The target is the biotin carboxyl carrier protein subunit of a Bradyrhizobium acetyl-CoA carboxylase, or possibly one domain of it, and the binder is an antibody Fv.

Target sequence: MLMVETRIVAELSGRIISLSVGVGDKVGEGQEVAVVEAMKMEIPLASPVSGVVVGVFCQPDEMVSEGAPILSIKFASEEGSHDA

Starting design: VH: EVQLQESGPSLVKPSQTLSLTCSVTGDSKSSDVLSWIRKFPGNKLEYMGYILPEDMTFYHPSLKSRISITRDTSKNQHYLQLSSVTTEDTATYYCANLDGIYWGEGTLVTVSA VL: DIVLTQSPATLSVTPGDSVSLSCRASQSIKDYLHWYQQKSHESPRLLIKYASFLMSGIPSRFSGSGSGTDFTLSINSVETEDFGMYFCQQGRVDPWTFGGGTKLEIK

The two are predicted to dock like this:
Amino acid sequence: MLMVETRIVAELSGRIISLSVGVGDKVGEGQEVAVVEAMKMEIPLASPVSGVVVGVFCQPDEMVSEGAPILSIKFASEEGSHDA
Amino acid sequence: EVQLQESGPSLVKPSQTLSLTCSVTGDSKSSDVLSWIRKFPGNKLEYMGYILPEDMTFYHPSLKSRISITRDTSKNQHYLQLSSVTTEDTATYYCANLDGIYWGEGTLVTVSA
Amino acid sequence: DIVLTQSPATLSVTPGDSVSLSCRASQSIKDYLHWYQQKSHESPRLLIKYASFLMSGIPSRFSGSGSGTDFTLSINSVETEDFGMYFCQQGRVDPWTFGGGTKLEIK
Repeated sequence: MLMVETRIVAELSGRIISLSVGVGDKVGEGQEVAVVEAMKMEIPLASPVSGVVVGVFCQPDEMVSEGAPILSIKFASEEGSHDA
Repeated sequence: EVQLQESGPSLVKPSQTLSLTCSVTGDSKSSDVLSWIRKFPGNKLEYMGYILPEDMTFYHPSLKSRISITRDTSKNQHYLQLSSVTTEDTATYYCANLDGIYWGEGTLVTVSA
Repeated sequence: DIVLTQSPATLSVTPGDSVSLSCRASQSIKDYLHWYQQKSHESPRLLIKYASFLMSGIPSRFSGSGSGTDFTLSINSVETEDFGMYFCQQGRVDPWTFGGGTKLEIK
């Protein structure tokens, strides 16, 4: 068993509208964890894995650049091919 | 707005167990995820291990036979135990959030006869 | 374990100089390279996550670059409060490891 990290990043530059999880929260695969406003659209971000939130790098109303990490999730993987 | 503070004895004799407490204030959920790091004389840093929700732990392989990381969520405290210490375990010990944003002040533990 | 090699071991500069600190990993860690500053008698301070993401509250004169095995921390126009130790840390493969550090000191 291998513990790995993945990130939820801003896919476009935008404004953080909301964060629905914090450090220590367990999340499920597909669970919405944040909403970013970009190009006048609200873009929900979901966890790609079931795991534990271990880092949060932004706050509501903060402007973020494309690619900026929003939060990180640690999970158990049976192989190292699962990259963040 | 999270504060971490290490506490415990500053002097431990060889072969004894080093026991430290990390007290967490400011955010009760942050107390479910914590790591321990130590800094040796000569500025070498080492991750010792970490704890996640439901007491899932990871320990550095070189320490696995003698380390224990536990917590008491009702007190917002985490505990480090390192058994069978030698003088090579002399270091400053830190607790920190796993993402590295919040660190305790650190506590120097000297292992000496 | 992944070994991180930092160079130079010591860097002596005058305030106002611009500098670059190197961290080299023994195998690819993608961008899972983080930079810390530690001044005397203080706890480590996270400067940069994921090679290039500057943490909130860190002056914009700090920047990071690199991917794979070669990483650089740059300080544009060093200020007196910047002197101290700098450590890189990889977070891709357990056990997480630190580099040996670079001491930034006044010339």

Residues are numbered sequentially along each chain, without an antibody numbering scheme. All structures here are computed, and every change in binding reflects how a model rates the predicted interface, with nothing measured.

In the starting design, heavy-chain K29 and E54 form salt bridges with the target's D25 and K26, while CDR-H3 lies against target V54, G55, F57 and K74. Light-chain Y32 and Y50 meet target E5, and light-chain D31 pairs with target R7. Light-chain K30 and R92 reach D83, near the target's C-terminus. Each mutant is built on, and compared with, the best design so far, which we call the reference.

My read on heavy-chain P53->V + L98->S is a large predicted loss in affinity. In CDR-H2, valine keeps proline's contact with target V52 and adds G24 and K26. In CDR-H3, serine trades leucine's packing on target V54 and K74 for a hydrogen bond to the V54 backbone. Lost hydrophobic packing is a plausible cost, but the two substitutions cannot be separated.

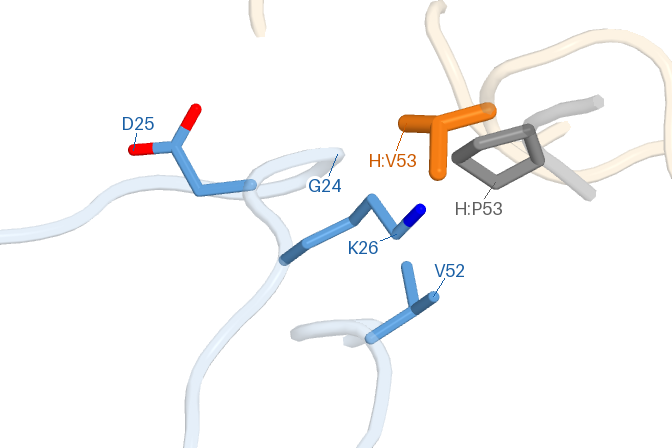
Heavy-chain P53->V near target G24, D25, K26 and V52, with the old side chain gray, the new one orange and target residues blue. In every panel, a dashed line is a polar contact in that particular model; some don't hold up in repeat predictions, and the text doesn't count them.

For the binder carrying heavy-chain V33->Q + E54->S, predicted association is strongly disfavored. V33, in CDR-H1, packs on target V23 and V54, and E54 supplies the salt bridge to target K26. The mutant gives up a nonpolar side chain and a matched charge together. The model cannot place it reliably, so there are no new contacts to interpret.

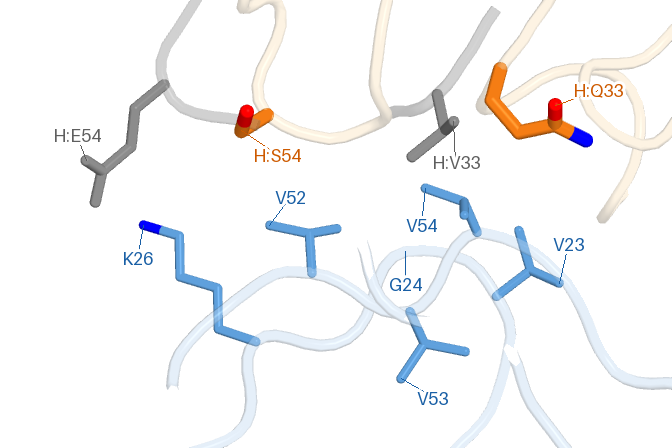
Heavy-chain V33->Q + E54->S with target V23, K26 and V54.

With heavy-chain Y50->W and light-chain K30->P + D94->G, modelled binding is much weaker than in the reference. The substitutions enlarge the ring lying on target K74, remove the charge paired with target D83, and alter backbone flexibility in CDR-L1 and CDR-L3. Again the pose is uncertain, and any of them could be responsible.

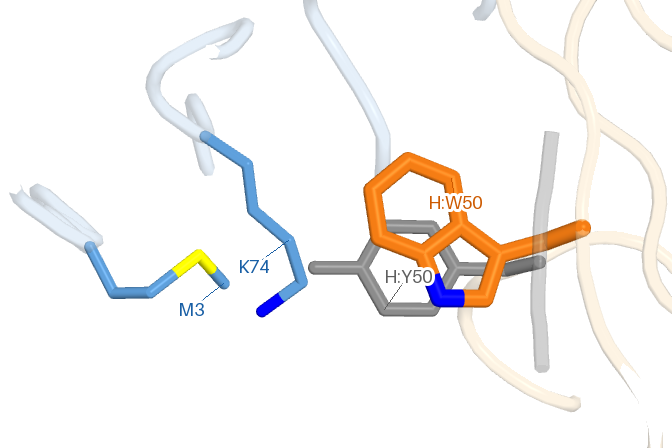
Heavy-chain Y50->W with target M3 and K74.

Heavy-chain Y50->F, on its own, gives a predicted loss in affinity. Phenylalanine still packs on target K74, and heavy-chain F58 gains contact with target M3. The missing hydroxyl seems to matter, although the contacts do not show why.

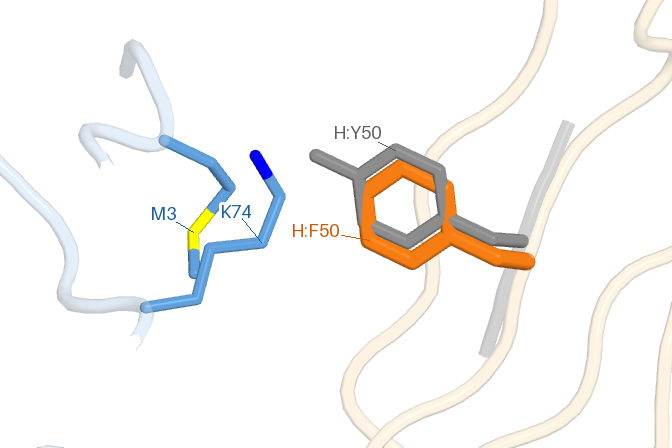
Heavy-chain Y50->F with target M3 and K74.

For light-chain W96->S, predicted association is favored, and this mutant becomes the reference. Tryptophan in CDR-L3 packs on target K74, whereas serine makes no lasting contact. Nearby, light-chain R92 gains a backbone-to-backbone hydrogen bond with target E5, and light-chain V93 packs on target L2. Light-chain Y32 loses its bond to the E5 backbone but reaches target T6. Removing the bulky ring may let the loop settle against the target's N-terminal strand.

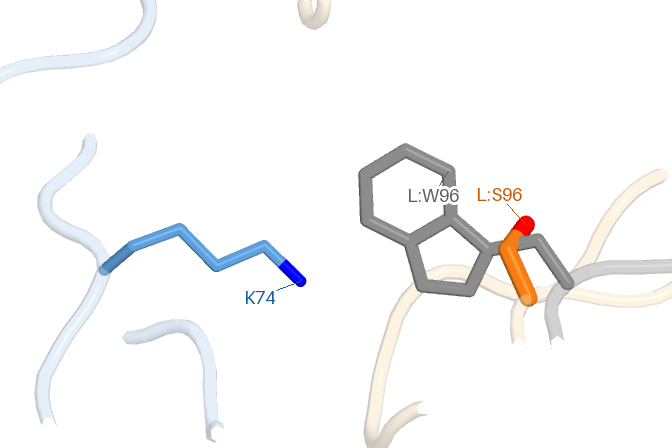
Light-chain W96->S with target K74.

In the light-chain K49->A + Y50->F + F53->S mutant, expected binding is far weaker. Alanine at framework position 49 hardly reaches target F57, where lysine packs. In CDR-L2, phenylalanine 50 keeps target R7, F57 and P69 but loses tyrosine's packing and hydrogen bond with E5, while serine 53 still touches P69. Both polar and nonpolar contacts suffer, and we cannot apportion the cost.

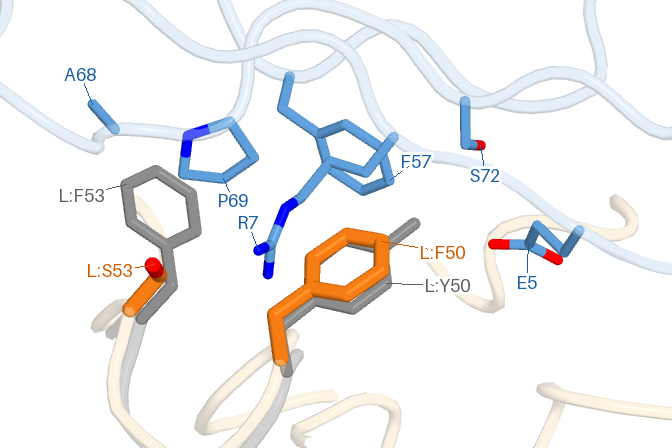
Light-chain Y50->F + F53->S with target E5, R7, F57 and P69.

My read on heavy-chain L98->M + light-chain K30->Y is a predicted gain in affinity, and both are carried forward. Methionine, hydrophobic like leucine but more flexible, preserves the packing on target V54. Tyrosine exchanges the salt bridge to target D83 for packing on A84, and light-chain R92 picks up target V4. Either substitution may account for the gain, but that salt bridge is evidently dispensable.

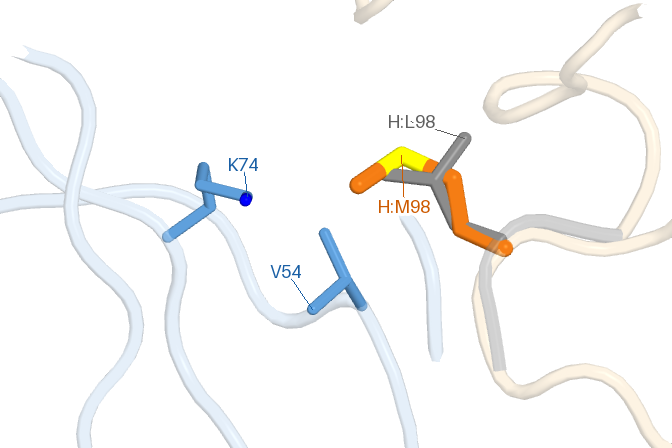
Heavy-chain L98->M with target V54 and K74.

For heavy-chain K29->E + light-chain Y32->K, modelled association is strongly disfavored. Reversing the charge at position 29 removes the salt bridge to target D25. Tyrosine 32, in CDR-L1, packs on target E5 and T6 and hydrogen-bonds to the R7 backbone. Lysine instead finds the E5 backbone and D83, but brings its positive charge close to R7. Poorly matched charges at both sites may contribute.

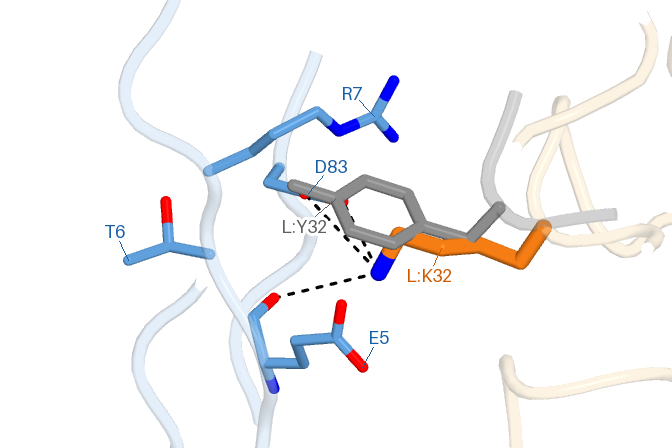
Light-chain Y32->K with target E5, T6, R7 and D83.

With light-chain Y32->N alone, predicted binding is much weaker. Asparagine only grazes target E5, losing the ring's packing and the hydrogen bond to the R7 backbone. No charge is introduced here, which suggests that losing the tyrosine is costly in itself.

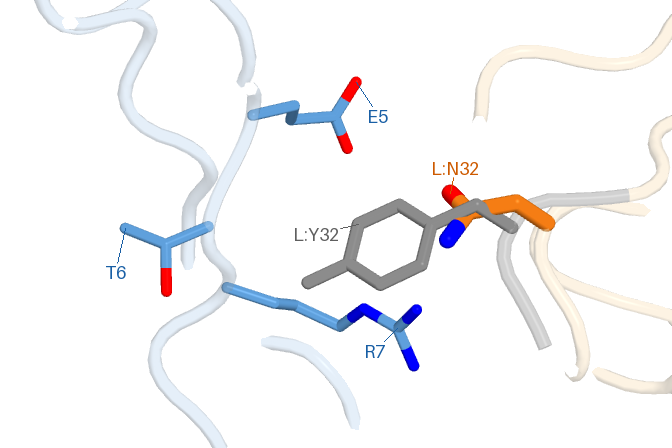
Light-chain Y32->N with target E5, T6 and R7.

Heavy-chain Y50->H + light-chain D94->N brings a large predicted loss in affinity. The smaller histidine ring scarcely reaches target K74. In this reference, D94 forms a salt bridge with that same lysine and lies against target M3, backbone bonded to backbone. Neutral asparagine only brushes M3. The likely problem is that K74 loses its aromatic and acidic partners together.

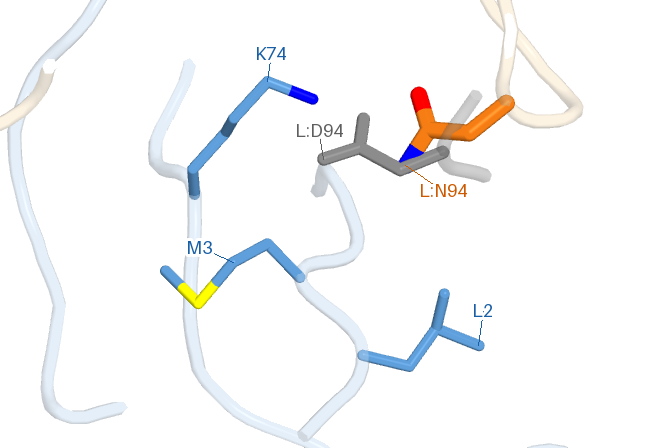
Light-chain D94->N with target L2, M3 and K74.

For light-chain G91->S, predicted association is on a par with the reference, which stays unchanged. Glycine sits at the fringe of target E5 and K74, and serine adds a hydrogen bond to E5. A new hydrogen bond need not pay, perhaps because both partners must first shed water.

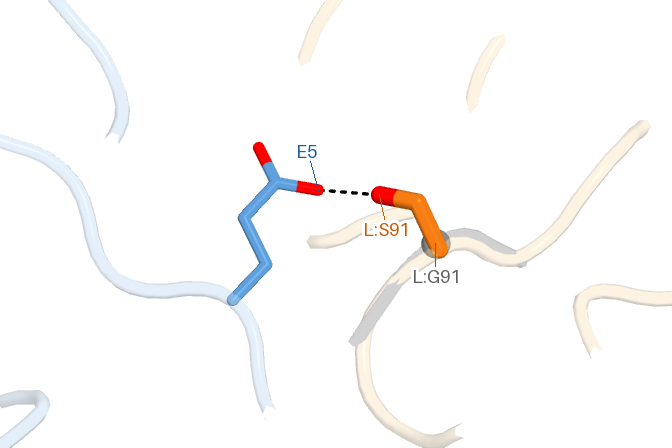
Light-chain G91->S with target E5.

In the light-chain R92->V mutant, modelled binding is weaker. Arginine packs on target V4 and hydrogen-bonds to the E5 backbone, whereas valine only skims M3, V4 and E5. Its CDR-L3 neighbors also lose contacts with target L2 and M3. The loop seems to loosen from the strand with little to compensate.

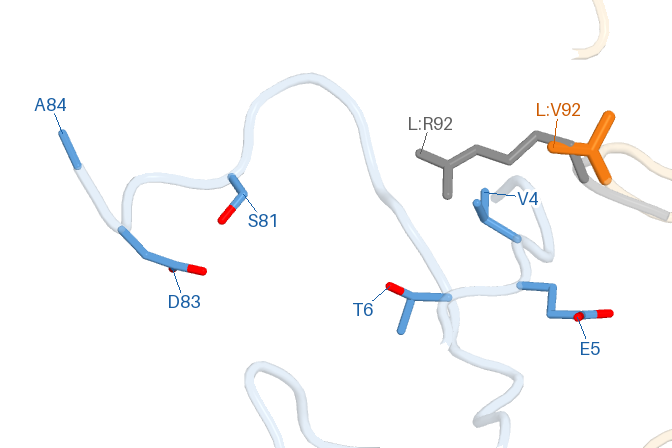
Light-chain R92->V with target V4, E5 and T6.

My read on heavy-chain L34->G and light-chain R92->N + V93->S is a predicted gain in affinity, and all three enter the reference. Asparagine gives up arginine's contacts with target V4 and E5 but hydrogen-bonds to H82. Serine drops valine's packing on target L2. Position 34 has no persistent target contact before or after, yet heavy-chain D99 gains a backbone-to-backbone hydrogen bond with target V54. The interface appears to reseat, with no single substitution earning the credit. Position 92, then, need not be arginine.

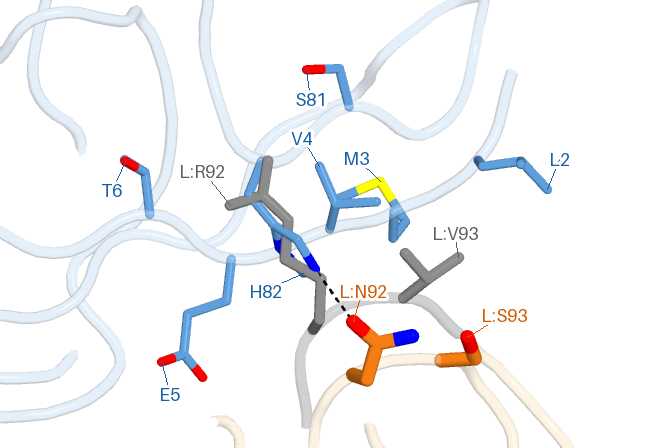
Light-chain R92->N + V93->S with target L2, V4, E5 and H82.

For heavy-chain P53->I + light-chain M55->A, predicted association is disfavored. Isoleucine packs on target K26 and V52 just as proline does, while alanine in CDR-L2 loses methionine's contact with target F57. That lost packing is the visible change, though proline's rigidity may also matter.

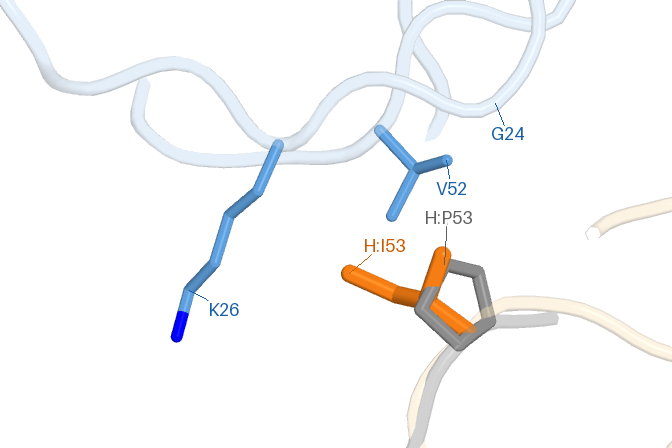
Heavy-chain P53->I with target G24, K26 and V52.

With light-chain F53->L + D94->T, expected binding is far weaker. Leucine keeps target P69 but exchanges A68 for F57. Threonine forfeits the salt bridge to target K74 and hydrogen-bonds to D83, which heavy-chain Y50 and light-chain G91 now also engage. These new bonds to the target's tail apparently do not make up for what is lost, and neither substitution is isolated.

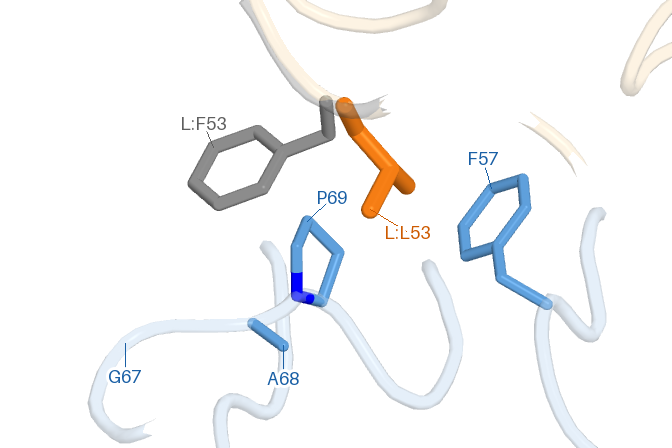
Light-chain F53->L with target F57, A68 and P69.

Light-chain Y30->Q + Y32->G gives a large predicted drop in affinity. In this reference both tyrosines pack on target H82, and Y32 also packs on E5 and R7, hydrogen-bonding to R7 and the E5 backbone. Neither replacement holds a target contact, and light-chain N92 loses H82 as well. The rings probably support this whole corner of the interface.

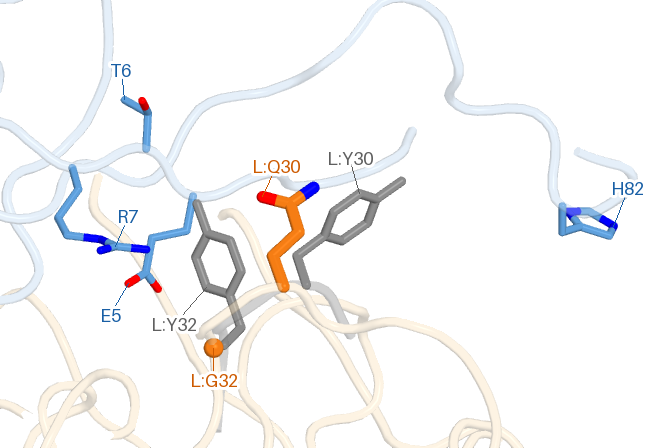
Light-chain Y30->Q + Y32->G with target E5, R7 and H82.

For light-chain D31->T + Y32->S, modelled association is disfavored. Threonine replaces the salt bridge to target R7 with a hydrogen bond, and serine only grazes R7 where tyrosine spans E5, R7 and H82. The loss is milder than in the other Y32 mutants, for reasons the contacts leave unclear, but it again suggests that a small side chain cannot stand in for the ring.

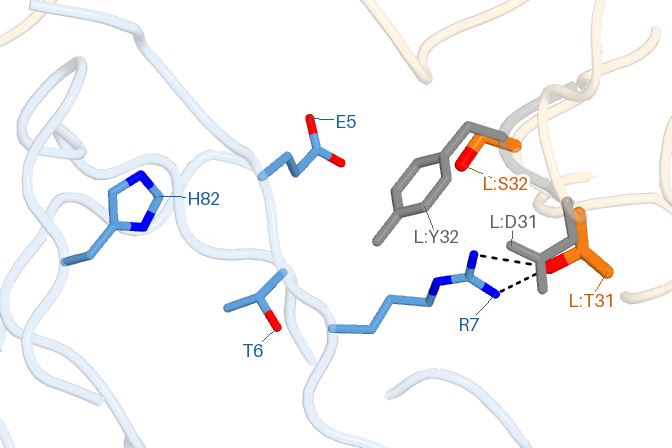
Light-chain D31->T + Y32->S with target E5, R7 and H82.

In the light-chain Y50->D mutant, predicted binding is much weaker. Aspartate keeps contact with target R7 and forms a salt bridge to it, but loses tyrosine's hydrogen bond to E5 and its packing on E5, F57 and P69. An ion pair seems a poor exchange for a ring that joins the polar and hydrophobic parts of the site.

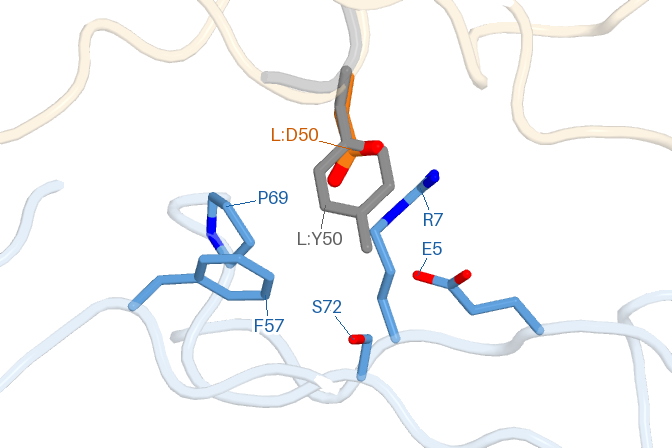
Light-chain Y50->D with target E5, R7, F57 and P69.

The best design overall carries heavy-chain L34->G + L98->M and light-chain K30->Y + R92->N + V93->S + W96->S. Its interface is modelled with confidence, and its predicted binding is far better than that of the starting design.

Final design: VH: EVQLQESGPSLVKPSQTLSLTCSVTGDSKSSDVGSWIRKFPGNKLEYMGYILPEDMTFYHPSLKSRISITRDTSKNQHYLQLSSVTTEDTATYYCANMDGIYWGEGTLVTVSA VL: DIVLTQSPATLSVTPGDSVSLSCRASQSIYDYLHWYQQKSHESPRLLIKYASFLMSGIPSRFSGSGSGTDFTLSINSVETEDFGMYFCQQGNSDPSTFGGGTKLEIK

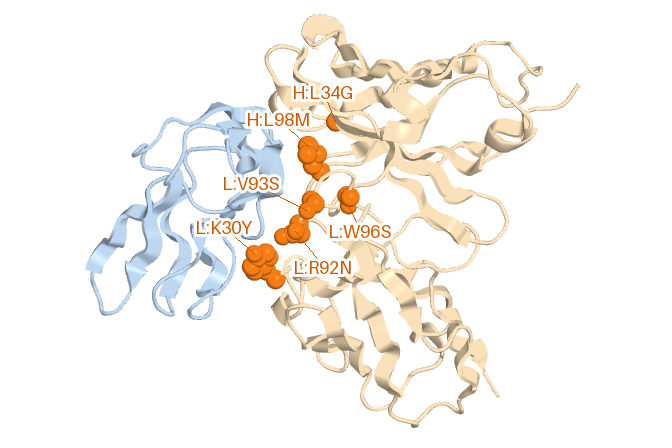
The final complex, with the target pale blue, the binder pale orange and side chains that differ from the start as orange spheres.

What does this target want from a binder? Most clearly, the predictions favor tyrosines at light-chain 32 and 50, which combine packing with hydrogen bonding around target E5 and R7. They also favor tyrosine at heavy-chain 50, against target K74, and a small residue in place of tryptophan at light-chain 96.

The remaining preferences rest on combined substitutions and are less certain. The predictions favor nonpolar packing from heavy-chain M98 on target V54, heavy-chain V33 and P53 around G24 and V52, and light-chain F53 and M55 on P69 and F57. They favor matched charges too: heavy-chain K29 and E54 opposite target D25 and K26, and light-chain D31 and D94 opposite R7 and K74. Light-chain Y30 and N92 suit target H82.

The predictions argue against shrinking the interface tyrosines, putting a positive charge beside target R7, or stripping K74 of its partners. A new hydrogen bond or salt bridge is not expected to justify giving up a well-packed tyrosine.